Mutations in a minibinder against an IS110 family transposase

The target is an IS110 family transposase from Pedobacter.

Target sequence: MKRWNVILGVDVSKLTLDVSSAFRGIHLQINNNRQGFAFFMKWCKNHRLDLQSTLVVMEHTGGYEHQFCQFCESINVDYLRVSGLEIKNSMGIVRGKTDKDDSYRISKYGEQRVDELIPSPRLNQ

Starting binder sequence: SSEIIRIIKQAIYSLFDIEEEVEELNEEENDPRLEEAIEIIDEMEDELFEIFFDLIEEQEAEEQQ

Predicted starting complex, target first:
């Protein structure tokens, strides 16, 4: 059973999120707030991304990812939080020079491992 | 309630579907009236997102009490 047709890599900052699909060659930067999350939804619609078959992969950032995780839960979208160390150990020691580059790198991490990824538990479970 | 949240979310997704159909037709027609319709639908989506987020924040506040 193919669980995810779409992997989105998300680089999380205090004020912004960078969202990428390396496979599709697309990227979006949004504010890390409810208005940005609405824009994310419209962006996904415009690119015809099936969110029910999407896994959102993001790096732990000490809490800045919580708002977007809660949003994903509210719309029943699976997500995976991974440590920066795990990404580094899996992909090698190459960091992007921009938040966009980092989001592509995270997307590639997820795309290369799509058959073995397990979504993160919900924040309050 | 969770039923109100569900129906508002469903309304947003339904507008996405309608907007997509209008956009696809406008790619062939290139009609300013279709462009206006898309703008109206987009504004409706924005208003429904605000309602959705207000409901989610209200639900989260109730769960923390």
């Amino acid at each position: 059973m193919k669980r995810w047709n779409v992997i989105l890599g998300v680089d999380v900052s205090k004020l912004t999120l960078d969202v990428s699909s390396a496979f599709r060659g697309i990227h979006l930067q949004i504010n890390n707030n409810r208005q940005g999350f609405a824009f994310f939804m419209k962006w996904c619609k415009n690119h015809r991304l099936d969110l029910q078959s999407t896994l959102v992969v993001m790096e732990h950032t000490g809490g800045y990812e919580h708002q977007f995780c809660q949003f994903c839960e509210s719309i029943n979208v699976d997500y995976l939080r991974v440590s920066g160390l795990e990404i580094k150990n899996s992909m090698g020691i190459v960091r992007g020079k921009t938040d966009k580059d980092d989001s592509y790198r995270i997307s590639k991490y997820g795309e290369q491992r799509v058959d073995e990824l397990i979504p993160s538990p919900r924040l309050n479970q | 309630s969770s039923e109100i949240i569900r129906i508002i979310k469903q309304a947003i997704y339904s507008l996405f579907d309608i907007e997509e159909e209008v956009e696809e037709l406008n790619e062939e027609e290139n009609d300013p009236r279709l462009e206006e319709a898309i703008e109206i639908i987009d504004e409706m989506e924005d208003e429904l997102f605000e309602i959705f987020f207000d409901l989610i924040e209200e639900q989260e506040a109730e769960e923390q009490q």

All structures and effects described here come from computation, and none was measured in an experiment.

1. Problem: What does E19→Y do in the binder's first helix? Solution: Predicted binding is greatly reduced relative to the parent sequence, meaning the best design so far. Binder E19 forms a salt bridge with target K45, which neutral tyrosine cannot do. The variant has no reliable pose, so the cause is uncertain, and E19 stays.

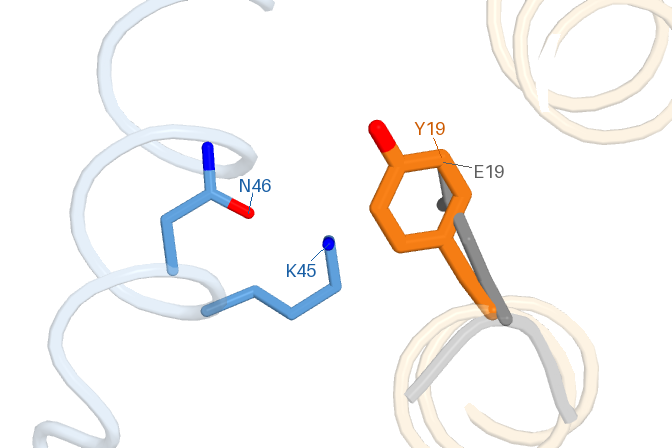
E19→Y overlaid on the parent's pose near K45 and N46, with the old side chain gray, the new one orange and target residues blue. Throughout, dashed lines are the polar contacts of just the one model drawn; only those that persist from model to model count as bonds in the text.

2. Problem: How does the neighboring mutation E20→P fare? Solution: It is predicted to be deleterious and is dropped. Binder E20 packs against target R48 and pairs with its charge, whereas proline hardly reaches it. Binder E24 also loses its bridge to R48. Proline may additionally distort the helix.

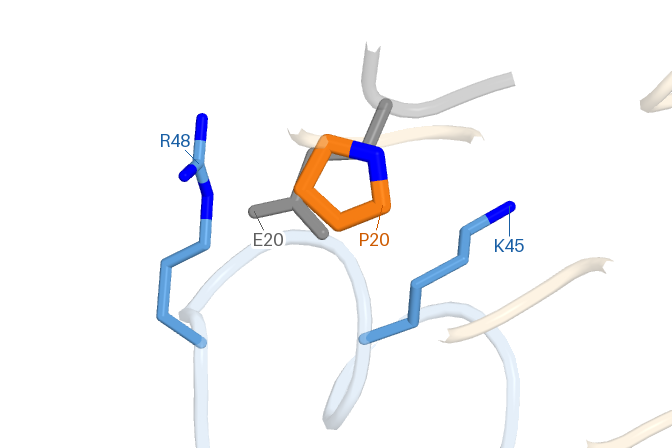
E20→P with target K45 and R48.

3. Problem: What follows from F16→I in the first helix? Solution: Predicted binding falls sharply, and F16 stays. This binder ring lies against target M41, K42 and K45. Shorter, branched isoleucine may be unable to cover that surface, though no dependable pose emerges to show it.

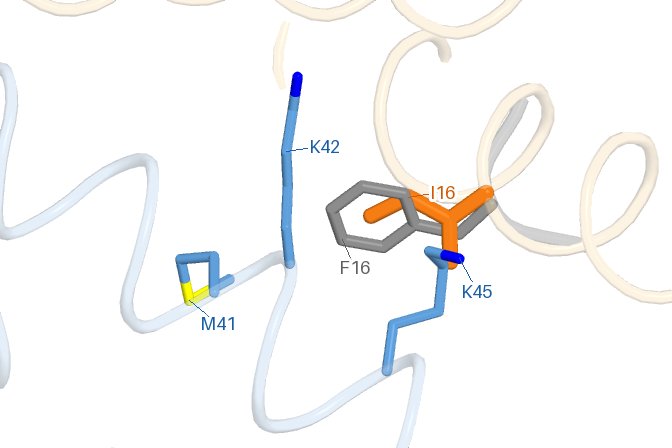
F16→I overlaid on the parent's pose, with target M41, K42 and K45.

4. Problem: What is the effect of Y13→W, one turn earlier? Solution: The mutation is predicted to be strongly deleterious and is discarded. Binder Y13 rests on target M41. Tryptophan is bulkier and lacks the hydroxyl, but the variant cannot be placed with confidence, leaving open which difference matters.

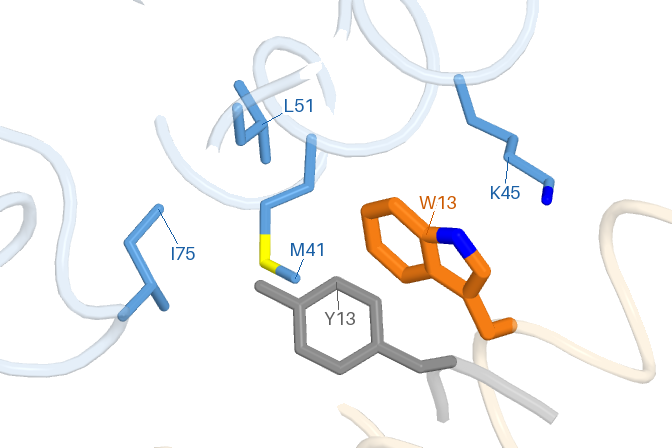
Y13→W with target M41, K45, L51 and I75.

5. Problem: How does E20→W compare with the parent sequence? Solution: Predicted binding is reduced, so E20 remains. The binder adopts another pose, with W20 against target R34, Q35 and A38, far from the glutamate's partner R48. Both replacements at this position give up that salt bridge, suggesting that it helps.

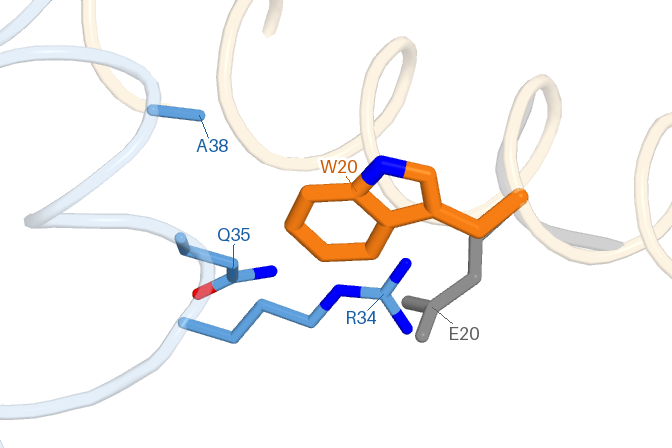
E20→W with target R34, Q35 and A38, the old binder overlaid on the new pose.

6. Problem: What happens with F53→L in the second helix? Solution: This variant is predicted to be deleterious and is set aside. Binder F53 packs against target R34, F37 and F71, while L53 meets W43 and N46 in a different pose. The larger ring probably helps anchor the binder on the aromatic patch.

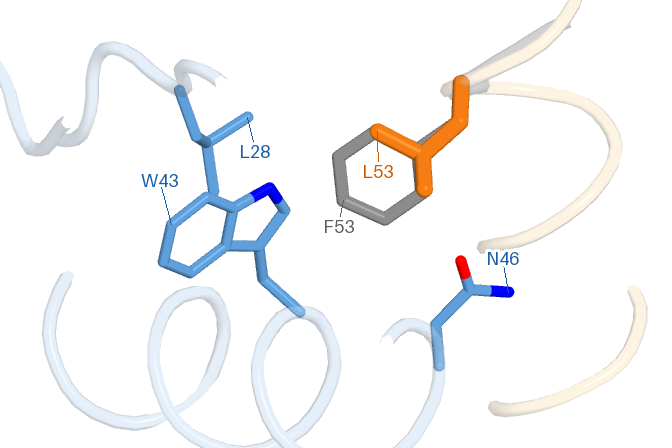
F53→L with target L28, W43 and N46, the old binder overlaid on the new pose.

7. Problem: What does K9→I do early in the first helix? Solution: It is predicted to be neutral, and the parent sequence stands. Isoleucine retains lysine's packing on target I75 but not its hydrogen bond to the S74 backbone. Binder Y13 gains contacts with target L51, Q52 and I75, while others to K42 and K45 disappear, so gains and losses may cancel.

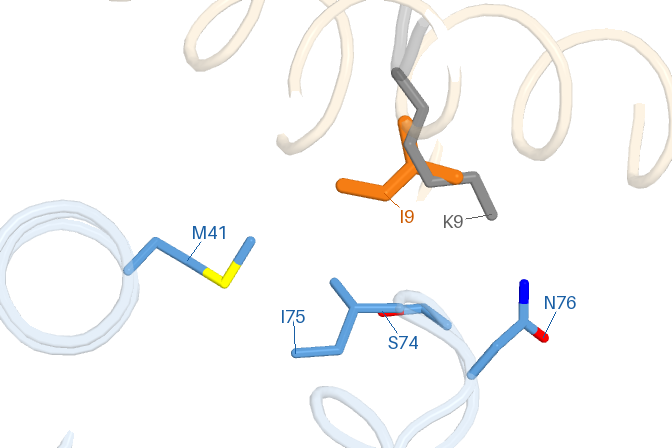
K9→I with target M41, S74, I75 and N76.

8. Problem: How does E57→D, late in the second helix, affect the design? Solution: Predicted binding is reduced, and E57 stays. Both acids form a salt bridge with target R34, so that contact does not explain the result. The shorter side chain may shift the binder: its K9 loses the bond to target S74, and its bridges to K45 rearrange.

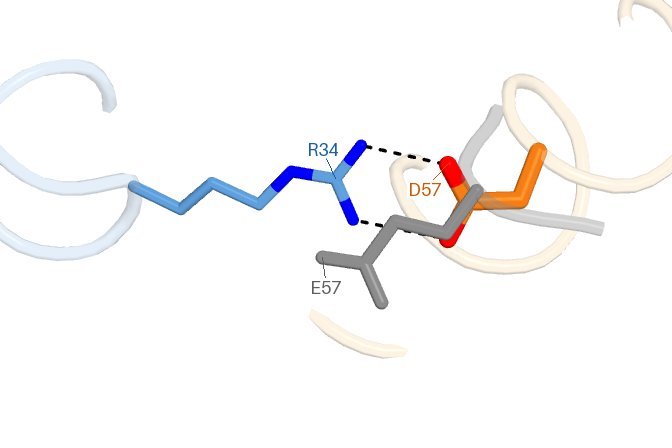
E57→D with target R34.

9. Problem: What is the outcome of K9→L? Solution: Predicted binding is improved, and this variant becomes the parent sequence. Binder L9 packs on target I75 and gives up the hydrogen bond to the S74 backbone. A nonpolar side chain suits I75, but isoleucine makes the same contact without benefit. Leucine's shape or greater helix propensity may account for the difference.

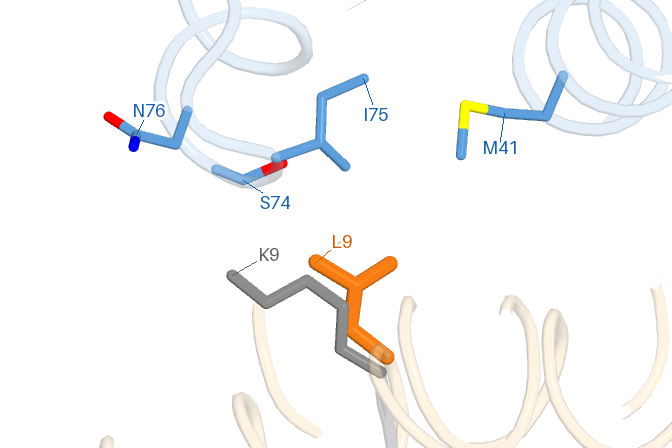
K9→L with target M41, S74, I75 and N76.

10. Problem: What comes of E57→Q? Solution: The mutation is predicted to be strongly deleterious and is not retained. Binder E57 packs against target R34 and forms a salt bridge with it, whereas glutamine offers only a hydrogen bond. Together with the aspartate result, this suggests that both charge and reach matter.

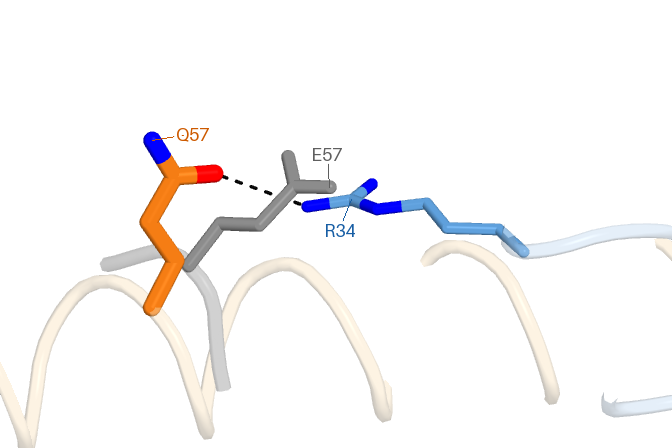
E57→Q with target R34.

11. Problem: How does the binder respond to F16→M? Solution: Predicted binding is reduced, so F16 stays. Of the ring's target partners, M41, K42 and K45, methionine keeps only K45, and nearby salt bridges reshuffle. As with isoleucine, an aliphatic side chain seems a poor substitute for the broad aromatic face.

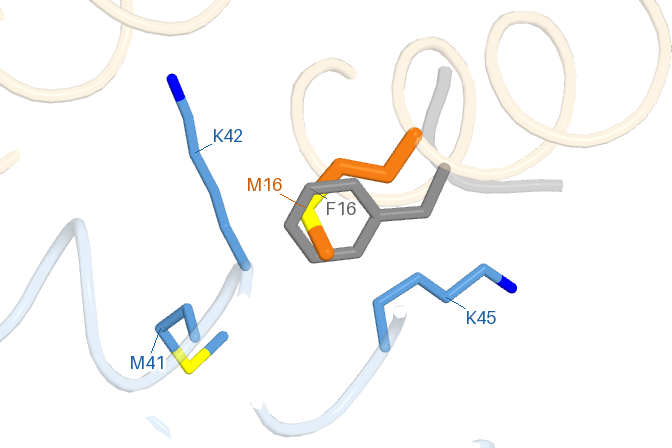
F16→M with target M41, K42 and K45.

12. Problem: What does D54→E do in the second helix? Solution: Predicted binding is greatly reduced, and the variant is dropped. Binder D54 forms a salt bridge with target R34, but glutamate finds no stable partner despite having the same charge. The binder's E50 backbone also loses its hydrogen bond to R34, and F53 leaves target F37. Side-chain length appears critical.

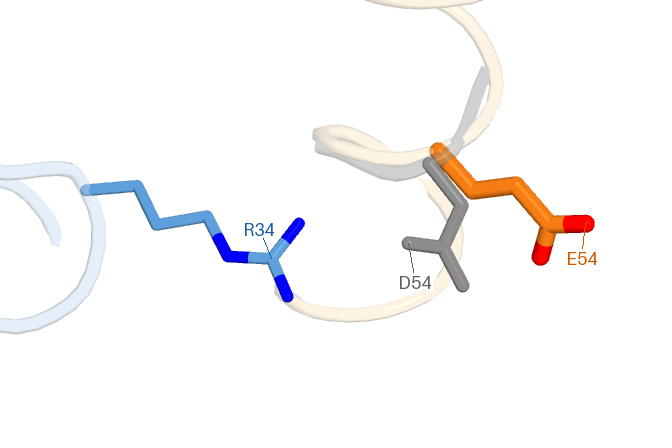
D54→E with target R34.

13. Problem: What is the effect of F49→M in the same helix? Solution: It is predicted to be beneficial and joins L9 in the parent sequence. Methionine packs on target A38, M41 and K42, just as phenylalanine does. Binder Y13 moves from M41 to target L51 and Q52, while the F16 contact with K42 and the E20 bridge to R48 are lost. Flexible methionine may let the helices settle better, since similar Y13 gains bring no benefit with K9→I.

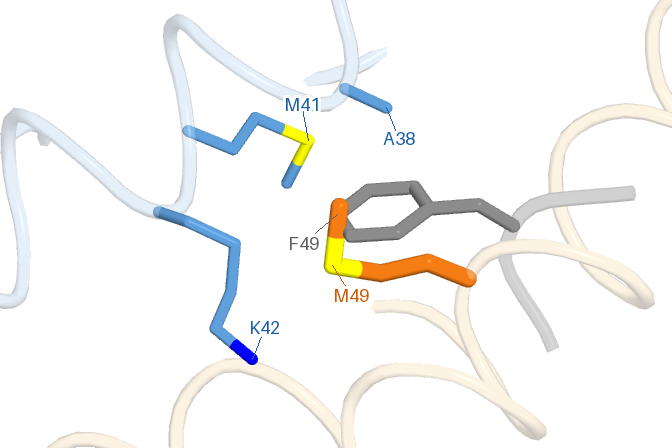
F49→M with target A38, M41 and K42.

14. Problem: How does M49→Q fare? Solution: This mutation is predicted to be deleterious, and M49 remains. Glutamine still touches target A38 and K42 and adds a hydrogen bond to the A38 backbone, but it loses M41. Nonpolar packing seems worth more here than the polar bond.

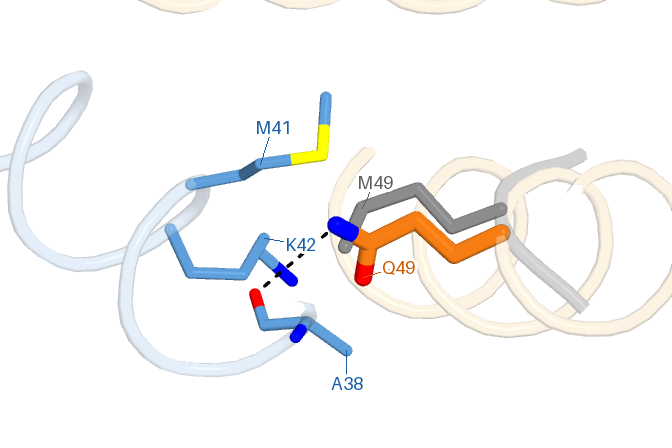
M49→Q with target A38, M41 and K42.

15. Problem: What follows from D54→M? Solution: Predicted binding is reduced, so D54 stays. Methionine makes no lasting target contact in place of the bridge to R34, and binder E50 loses both its bonds to that arginine. Aspartate may help hold R34 where neighboring binder residues can reach it.

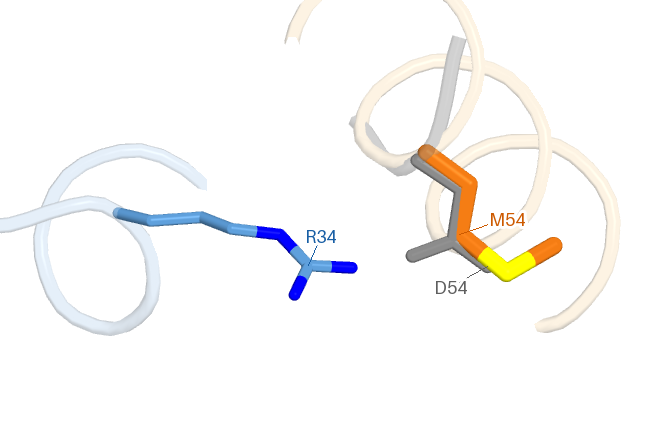
D54→M with target R34.

16. Problem: And what of D54→K? Solution: It is predicted to be deleterious and is left out. Lysine has no persistent target partner. Binder E50 loses its bonds to target R34 and E57 its packing there, although E60 gains a bridge. Repulsion may contribute, but glutamate and methionine also do poorly, which points to aspartate's combination of short length and negative charge.

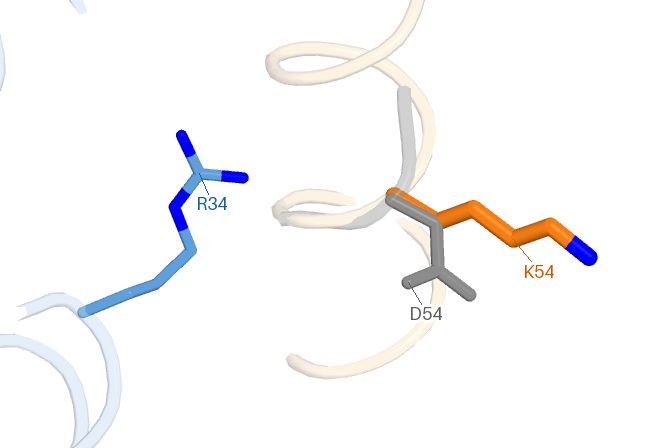
D54→K with target R34.

17. Problem: What does E19→Y do in the present parent sequence? Solution: Predicted binding is improved, and the mutation is kept. Tyrosine gives up the salt bridge to target K45 but still packs against it, plausibly along the lysine's hydrocarbon stem. Binder E45 gains packing on target K42 and K45. The same mutation is strongly deleterious in the predictions for the starting binder, so its effect evidently depends on L9, M49 or both.

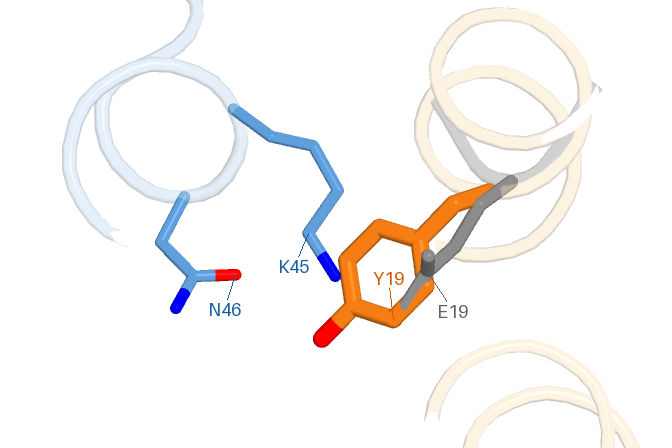
E19→Y with target K45 and N46.

The best design carries K9→L/E19→Y/F49→M. It has a confidently modelled interface, and its predicted binding is greatly improved over the start.

Final binder sequence: SSEIIRIILQAIYSLFDIYEEVEELNEEENDPRLEEAIEIIDEMEDELMEIFFDLIEEQEAEEQQ

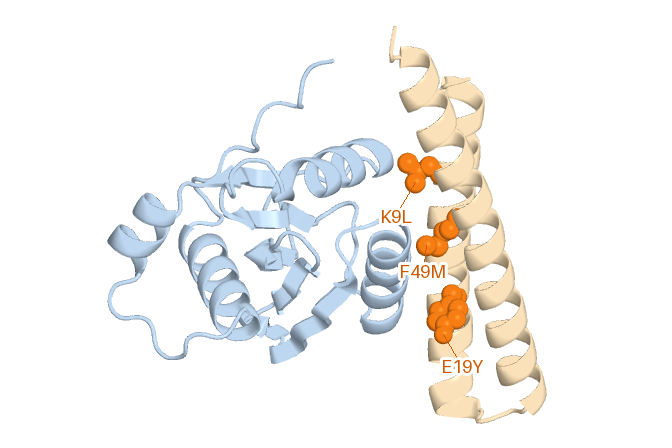
The final complex, with the target pale blue, the binder pale orange and the side chains that differ from the start as orange spheres.

For this target, the predictions favor a nonpolar core bordered by acids. Binder F16 covers target M41, K42 and K45, and F53 covers R34, F37, A38, M41 and F71, with both positions preferring the ring to the aliphatic replacements tried. Methionine suits position 49 against target A38, M41 and K42, leucine suits position 9 against I75, and tyrosine suits position 13 beside L51 and Q52. Tyrosine at 19, against target K45, is favored only in the design that already has L9 and M49.

At the edges, target R34 calls for a short aspartate at binder position 54 and a longer glutamate at 57, accompanied by E50. Glutamate is also preferred at 20, beside target R48. Binder D42, E45 and D46 pair with the target's K42 and K45 patch, and E23 and E27 with R48, though these positions are untested. The predictions argue against resizing or neutralizing the acids at 54 and 57, reversing the charge at 54, and placing glutamine at 49, tryptophan at 13 or 20, or proline at 20.